The target was the RNA-binding protein KhpA from Acidimicrobiia.

Target sequence: MSDAETTDPVVDEVVEDDAAAEGGEPAANAKSVLEYLVKQVVDDPEAVSVSTSEGRRGGIQLDVRVGEGDMGRVIGKRGRIAQSIRTVVRAAAVKDDTTVDIEFVD

Starting minibinder sequence: NNEDEEDEEEEYEEALEQIDTLKNILSLLKKHPEKENIEQLNIVLLILEILEELMKKIRPRVKDYKELSKELKEFEKEFKDFFKEMKKRKKEKQ

Modelled complex:
Amino acid sequence: MSDAETTDPVVDEVVEDDAAAEGGEPAANAKSVLEYLVKQVVDDPEAVSVSTSEGRRGGIQLDVRVGEGDMGRVIGKRGRIAQSIRTVVRAAAVKDDTTVDIEFVD
Amino acid sequence: NNEDEEDEEEEYEEALEQIDTLKNILSLLKKHPEKENIEQLNIVLLILEILEELMKKIRPRVKDYKELSKELKEFEKEFKDFFKEMKKRKKEKQ
């Protein structure tokens, strides 16, 4: 009985204050998360951009561009940083019933 | 039985990769802790969900996989410290 009412919507209220609906894009949350994480990795956050396009199977493709010299930081040793970012961003997309493909564009 | 052993090894490696993923993302969140925003909170919630799913997947095997248990404890401690610091800063800004 309490399980149905104790699932906490309070977290929704804290995070929903304006961010996701403003863009009107189906992958807006995934894009915001992707952009934020990449900006934390690079030396030049101002050069970071993420563009959205339609993916191959009706999903969303997110292309990440970074400043000169920053791509190695985003990829990381053996690609571990990029893969970590992909995992979290895909999780964000799944919560919104969206499938994303992420490409780091040179 | 060979197939069962290979499946468990693959699950173990995937769990280690997921813990490494969570550690990498947490360290990125910690780089600029002075600026709280909606994306940071969204990522914290995603980390909690990934961690919860990971713990369900490996819970019956934690005793058998000491390295995995150690990595989970380490991440859990680090994440709890970050989460407490984040909540403290949110209250101070109000």
């Amino acid at each position: 009985m309490s399980d149905a009412e104790t699932t906490d919507p309070v977290v929704d209220e804290v995070v929903e204050d304006d961010a996701a609906a403003e863009g009107g894009e189906p992958a807006a949350n995934a894009k915001s998360v992707l952009e934020y994480l990449v900006k934390q990795v690079v030396d030049d956050p101002e050069a970071v951009s993420v563009s959205t396009s339609e993916g191959r199977r009706g999903g969303i493709q997110l292309d990440v561009r970074v400043g000169e010299g920053d791509m190695g930081r985003v990829i990381g040793k053996r690609g571990r940083i990029a893969q970590s970012i992909r995992t979290v961003v895909r999780a964000a997309a799944v919560k919104d019933d969206t499938t994303v493909d992420i490409e780091f564009v040179d | 039985n060979n197939e069962d052993e290979e499946d468990e090894e693959e699950e173990y490696e995937e769990a280690l990769e997921q813990i490494d993923t969570l550690k990498n993302i947490l360290s990125l969140l910690k780089k600029h802790p002075e600026k709280e925003n909606i994306e940071q909170l969204n990522i914290v919630l995603l980390i909690l969900e990934i961690l919860e799913e990971l713990m369900k997947k490996i819970r019956p095997r934690v005793k058998d996989y000491k390295e995995l248990s150690k990595e989970l404890k380490e991440f859990e401690k680090e994440f709890k410290d970050f989460f407490k610091e984040m909540k403290k800063r949110k209250k101070e800004k109000q």

All structures and binding outcomes described here were predicted by computation, not measured.

The first variant changed Ile50 to Phe in the binder's second helix, and predicted affinity fell. Ile50 had rested against Val88 and Ala91 of the target, both small nonpolar residues. With Phe, the binder could not be placed reliably, so there were no new contacts to read. The rigid aromatic ring may have been too bulky for this spot, even though it was also hydrophobic. The starting design remained the current lead.

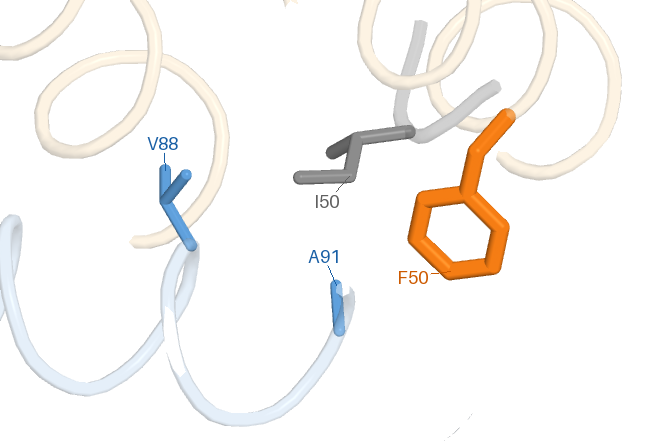
Ile50 to Phe, overlaid on the earlier design's pose, with the old side chain in gray, the new one in orange and target Val88 and Ala91 in blue. The close-ups each come from a single predicted structure, whose polar contacts are dashed; the text follows the consensus of the predictions, so the two can differ.

Changing Ile43 to Glu, also in the second helix, made the modelled interface deteriorate. The isoleucine had covered a hydrophobic patch formed by target Val33, Tyr36 and Leu37, whereas the variant had no dependable binding arrangement. Burying a carboxylate means stripping away its water, and this patch probably offered little in return. The change was dropped.

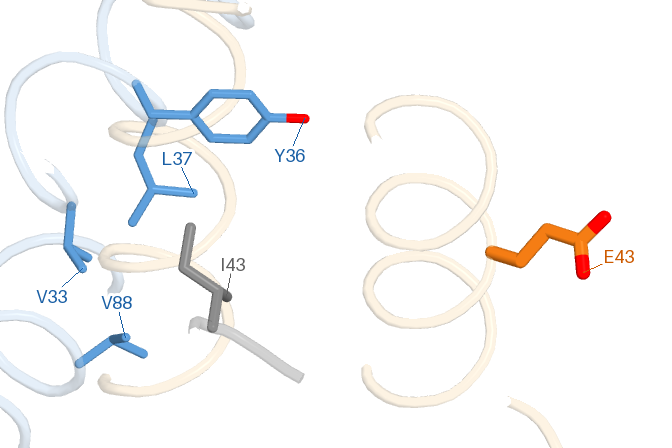
Ile43 to Glu, overlaid on the earlier design's pose, with target Val33, Tyr36, Leu37 and Val88.

With Leu28 to Ile, in the binder's first helix, predicted affinity rose sharply. Leucine had contacted only Val41 of the target, while isoleucine also reached Leu37 and Gln40. Elsewhere, binder Asn37 came to lie against target Tyr36. Leu and Ile are isomers, but Ile branches closer to the backbone, so the gain likely came from a better match of shape. This variant became the current lead.

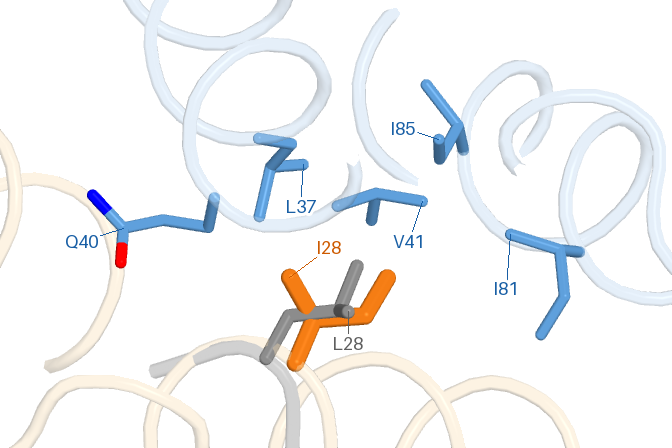
Leu28 to Ile, with target Leu37, Gln40, Val41, Ile81 and Ile85.

Next came Thr21 to Asp in the first helix, and the modelled interface improved. Threonine had simply leaned against target Ser84 and Thr87. Aspartate kept those contacts and hydrogen-bonded to both residues, while also touching target Gln83 and forming a salt bridge with target Arg80. A carboxylate seemed well suited here, with hydroxyl donors and a positive charge close by. Binder Ile28 lost its contact with target Leu37, but the variant became the current lead, now carrying Asp21 and Ile28.

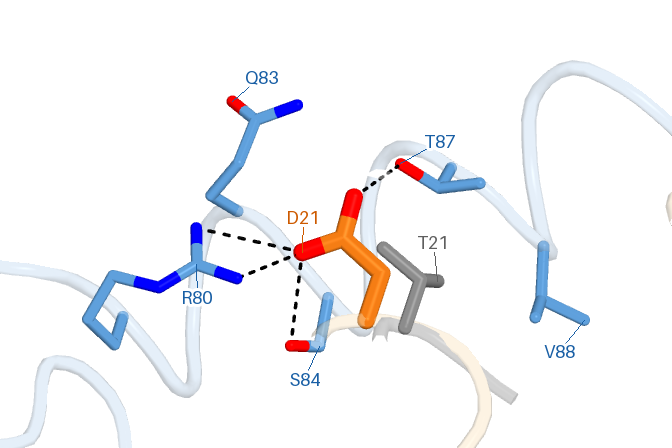
Thr21 to Asp, with target Arg80, Gln83, Ser84 and Thr87.

Asn24 to Ile, a turn further along the first helix, left predicted affinity about the same. Asparagine had touched target Ile81 and hydrogen-bonded to Ser84, whereas isoleucine lay against target Arg80 and Ser84. The binder's own Gln40 also gained a hydrogen bond to target Tyr36. The new contacts may have roughly repaid the lost ones, and the current lead kept Asn24.

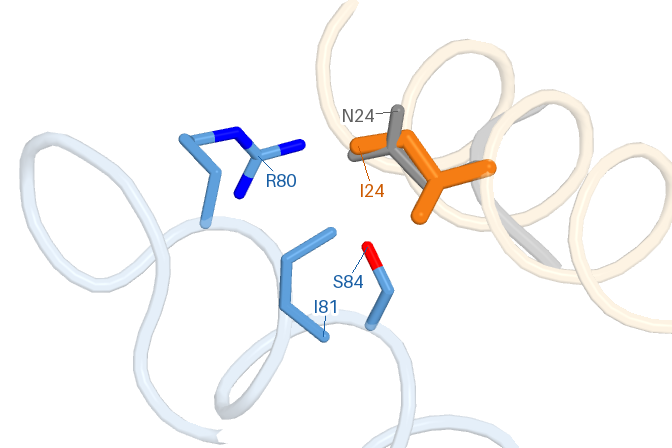
Asn24 to Ile, with target Arg80, Ile81 and Ser84.

The change of Ile50 to Thr made no appreciable difference to the modelled interface. Isoleucine had sat against target Val88 and Ala91, while the smaller, more polar threonine only grazed Ala91. Together with the Phe result, this suggested that the position tolerated a loss of bulk more readily than a gain. Ile50 was retained.

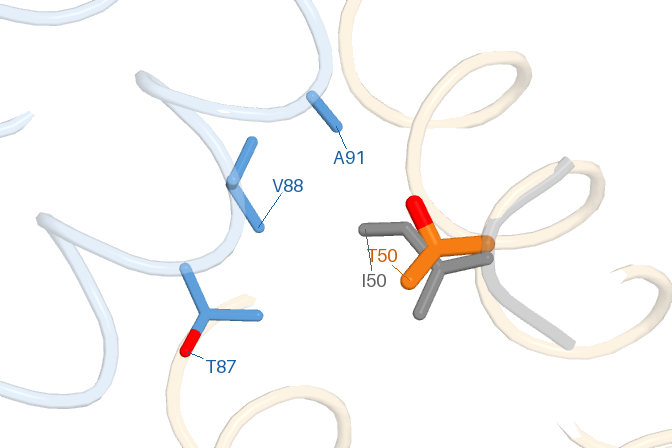
Ile50 to Thr, with target Thr87, Val88 and Ala91.

After Leu54 to Met, further along the second helix, predicted affinity held level. Neither side chain made a lasting contact with the target, so exchanging one nonpolar residue for another presumably had little to act on. The current lead stood.

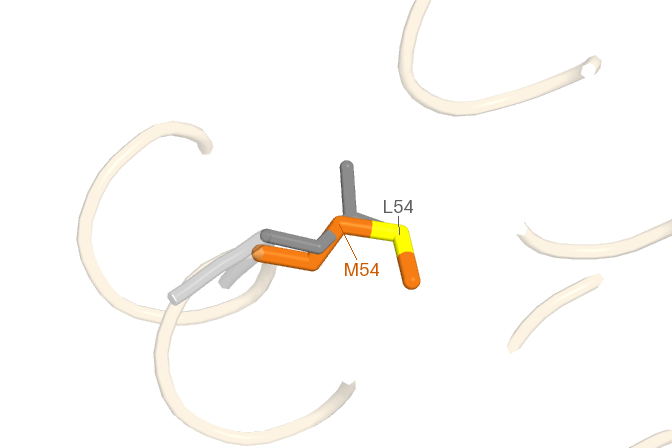
Leu54 to Met, with no target residue near enough to be drawn.

Glu34 to Asp, in the loop between the binder's first and second helices, left the modelled interface no better or worse. Glutamate had only brushed target Tyr36 and Gln40, and the shorter aspartate made no consistent contact. Binder Gln40 again picked up a hydrogen bond to target Tyr36, without evident benefit. The loop contacts were probably too marginal to matter, and the change was not kept.

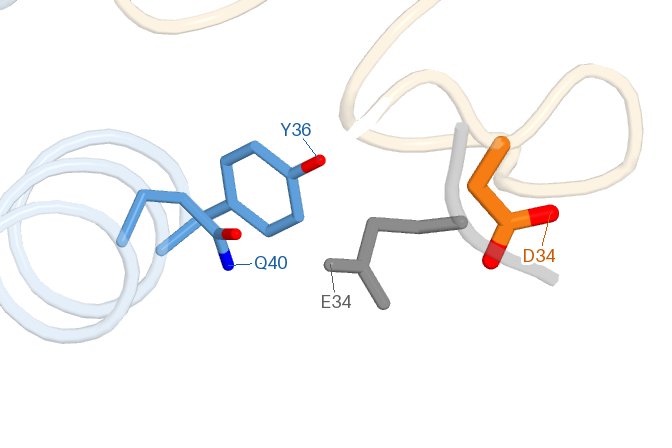
Glu34 to Asp, with target Tyr36 and Gln40.

One variant combined Lys31 to Asp in the first helix, Glu36 to Leu in the loop and Glu39 to Phe in the second helix. Predicted affinity fell steeply. Binder positions 31 and 36 had no stable target contact before or after. Glu39 had lain against target Ser32, Val33 and Tyr36, hydrogen-bonding to Ser32 and to the backbone of Val33. Phenylalanine touched the same residues but could not make those bonds.

The binder also shifted. Its Leu29 met target Tyr36 and its Ile47 met target Val88, but its Asp21 lost contact with target Gln83 and Thr87, including the hydrogen bond to Thr87. Losing polar interactions on both helices was a plausible cause of the fall, although no single change could be blamed. All three were discarded.

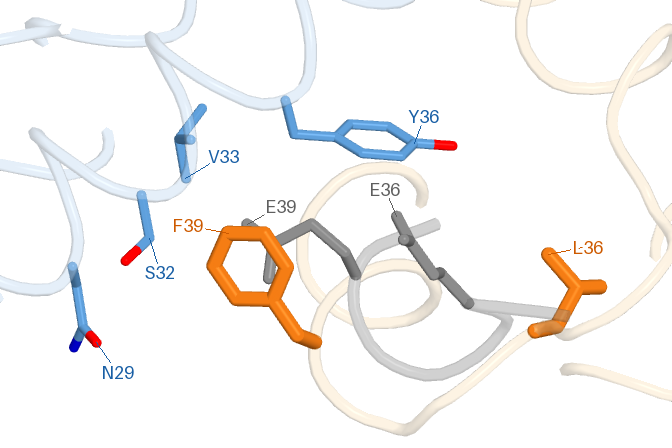
Glu39 to Phe and Glu36 to Leu, with target Asn29, Ser32, Val33 and Tyr36.

Another variant combined Asn24 to Ile with Lys66 to Pro and Lys93 to Leu, the latter two in the binder's third helix. The modelled interface improved greatly. As before, Ile24 gave up the contact with target Ile81 and the hydrogen bond to Ser84, and instead lay against target Arg80 and Ser84. Neither third-helix position engaged the target before or after.

The binder settled into a different pose. Its Glu17 gained a backbone hydrogen bond to target Arg80, and its Leu29 and Val44 closed on target Tyr36. In exchange, binder Asp21 parted from target Gln83, binder Glu39 parted from target Tyr36, and binder Asn42 lost a hydrogen bond to target Asn29. Since Ile24 alone had been neutral, the third-helix changes may have acted indirectly, perhaps by altering how the helices sat together, but the contacts did not reveal how. This variant became the current lead, with all three changes carried forward.

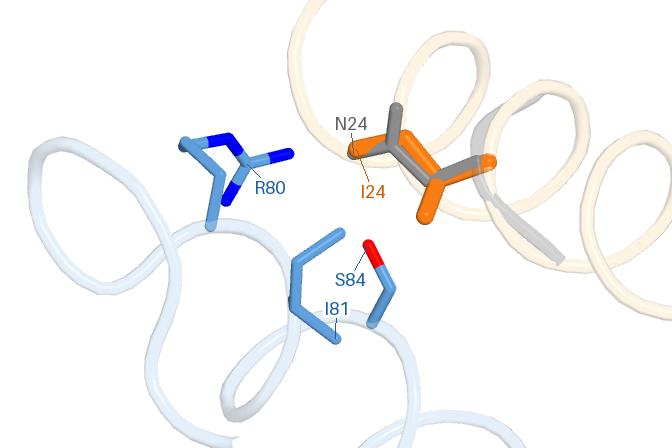
Asn24 to Ile in the combined variant, with target Arg80, Ile81 and Ser84.

Glu34 to Asp in the loop was then joined with Ile47 to Thr and Glu53 to Tyr in the second helix, and predicted affinity scarcely moved. Binder position 34 had no regular contact in either form. Ile47 had covered target Val33, Tyr36 and Leu37, while threonine only skimmed Val33 and Val88. Tyr53 replaced a salt bridge to target Lys95 with packing against Ala91 and Lys95. Binder Ile50 also reached target Ala91, and binder Leu54 reached target Val88. Gains and losses may have cancelled, and none of the changes was adopted.

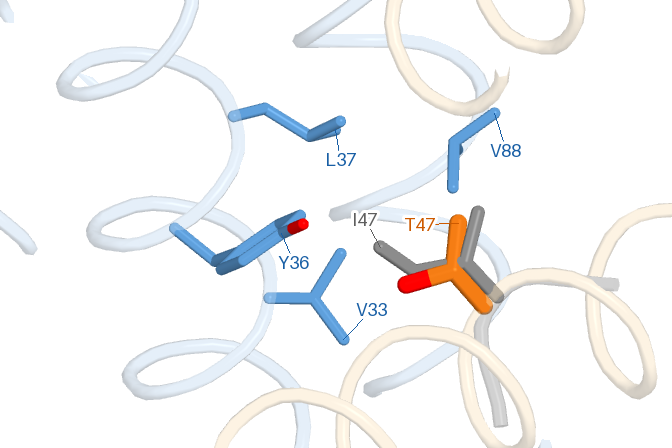
Ile47 to Thr, with target Val33, Tyr36, Leu37 and Val88.

With Ile24 to Phe, His32 to Arg and Glu53 to Lys together, the modelled interface deteriorated. Phe24 contacted target Ile81 in place of Arg80 and Ser84. In the binder's loop, position 32 swapped a faint touch on target Gln40 for one on Tyr36. Lys53 lost the salt bridge to target Lys95, and like charges may have repelled there. Binder Asp20 also lost its salt bridge to target Arg80, and binder Ile50 its contact with target Lys95. Poorer charge pairing was a reasonable explanation, though the three changes were not separated. The current lead was kept.

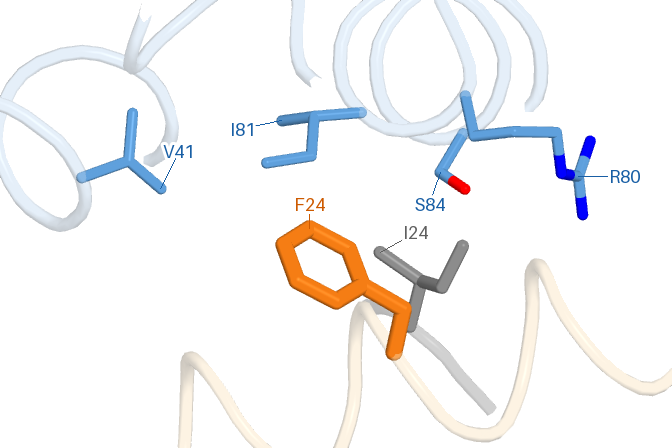
Ile24 to Phe, with target Val41, Arg80, Ile81 and Ser84.

Glu34 to Asp, tried alone on the current lead, left predicted affinity essentially unchanged. Neither acidic side chain held on to the target, and binder Ile50 lost its contact with target Lys95 at no apparent cost. Glu34 stayed.

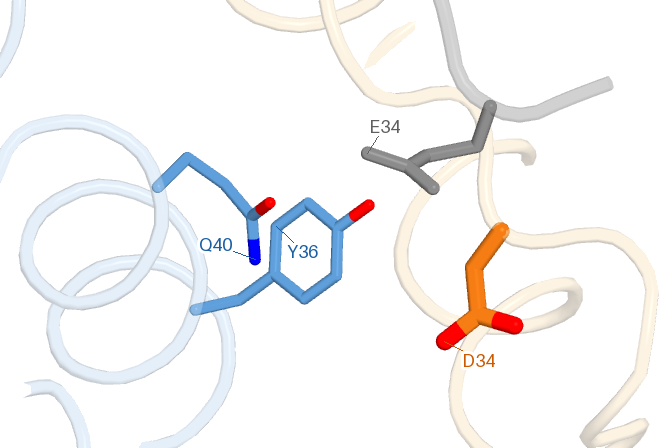
Glu34 to Asp, shown with target Tyr36 and Gln40.

When Ile24 to Asn restored the original residue, the modelled interface was about as good as before. Asparagine gave up the isoleucine's packing against target Arg80 and Ser84, and recovered its contact with Ile81 and its hydrogen bond to Ser84. Binder Ile28 regained target Leu37, while binder Ile47 lost target Tyr36. Asn and Ile had now proved interchangeable in two backgrounds, which pointed to Pro66, Leu93 or both as the source of the earlier large gain. The current lead kept Ile24.

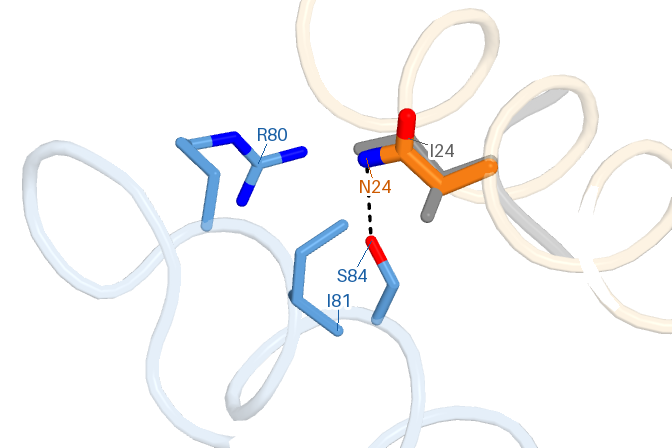
Ile24 to Asn, with target Arg80, Ile81 and Ser84.

Leu51 to Met, in the second helix, had no clear effect on predicted affinity. Both side chains made only glancing contact with target Val88, and neighboring binder Ile50 traded target Val88 for Ala91. This looked like a conservative exchange at the edge of the interface, and it was not carried forward.

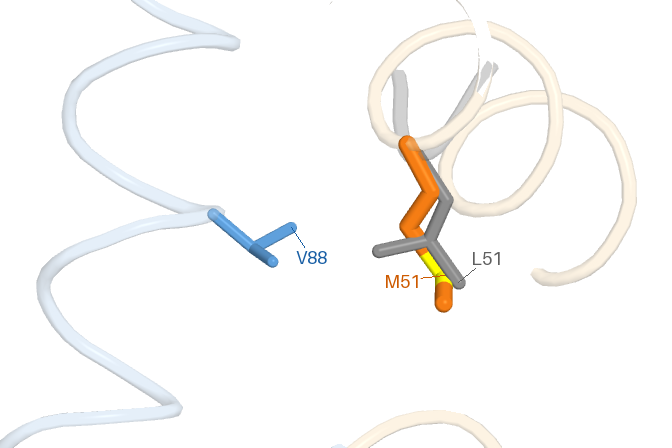
Leu51 to Met, with target Val88.

Following Asp21 to Asn, the modelled interface held steady. The neutral amide replaced the salt bridge to target Arg80 with a hydrogen bond and kept the hydrogen bonds to target Ser84 and Thr87, though it no longer packed against Thr87. Binder Ile24 gained contact with target Ile81. The earlier benefit of Asp over Thr therefore seemed to depend more on hydrogen bonding than on charge. Asp21 remained in the current lead.

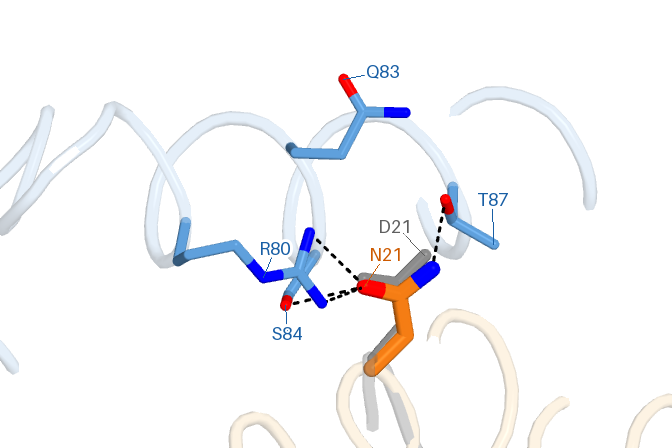
Asp21 to Asn, with target Arg80, Gln83, Ser84 and Thr87.

A variant with Glu17 to Asp in the first helix, plus Ile47 to Met and Leu51 to Ala in the second, showed about the same predicted affinity. Asp17 only brushed target Arg80, where Glu17 had made a backbone hydrogen bond. Met47 kept the isoleucine's contacts with target Val33, Tyr36 and Leu37 and extended to Val88, which Ala51 no longer grazed. Binder Leu46 lost target Val33, and binder Ile50 lost target Val88. The long, flexible methionine may have offset these losses, but it was not tested alone. The current lead was unchanged.

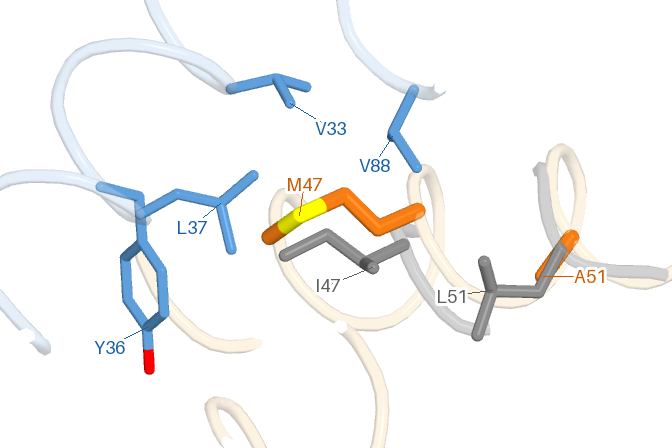
Ile47 to Met and Leu51 to Ala, with target Val33, Tyr36, Leu37 and Val88.

The best design overall carried Thr21 to Asp, Asn24 to Ile, Leu28 to Ile, Lys66 to Pro and Lys93 to Leu. Its predicted affinity was far above that of the starting design, and its interface was modelled with confidence.

Final sequence: NNEDEEDEEEEYEEALEQIDDLKIILSILKKHPEKENIEQLNIVLLILEILEELMKKIRPRVKDYPELSKELKEFEKEFKDFFKEMKKRKKELQ

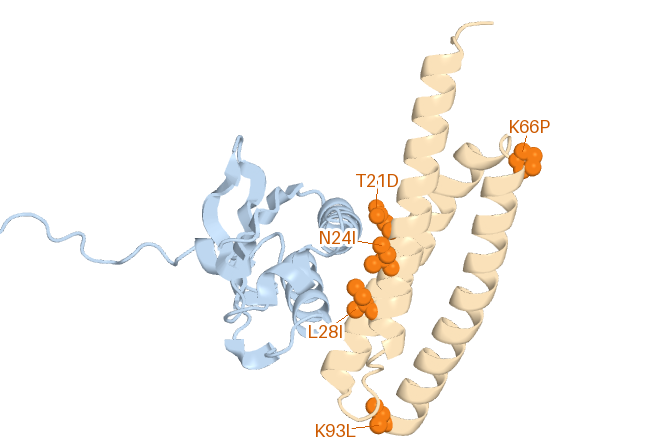
The whole final complex, with the target in pale blue, the binder in pale orange and the side chains that differ from the start as orange spheres.

Against this target, the predictions favored two binder helices presenting an aliphatic center with polar edges. In the first helix, Ile25 covered target Leu37, Ser84, Ile85 and Val88, and position 28 did far better as Ile than as Leu against target Gln40 and Val41. Binder Leu29, Ile43, Val44 and Ile47 surrounded target Tyr36, binder Leu46 lay against target Asn29 and Val33, and binder Ile50 and Leu54 continued the surface over target Val88, Ala91 and Ala92.

At the edges, the predictions favored a short hydrogen-bonding side chain, Asp or Asn, at binder position 21, facing target Arg80, Ser84 and Thr87. Acidic residues at binder positions 20 and 53 paired with target Arg80 and Lys95 respectively, while binder position 24 accepted either Asn or Ile. Pro66 and Leu93 in the binder were favored as a pair despite making no steady contact, whereas conservative swaps at its positions 34, 51 and 54 gained nothing.

The predictions disfavored a negative charge at binder position 43 and an aromatic ring at position 50. Less certainly, because these changes came in groups, they also argued against replacing binder Glu39 or Ile24 with Phe, and against placing a positive charge opposite target Lys95.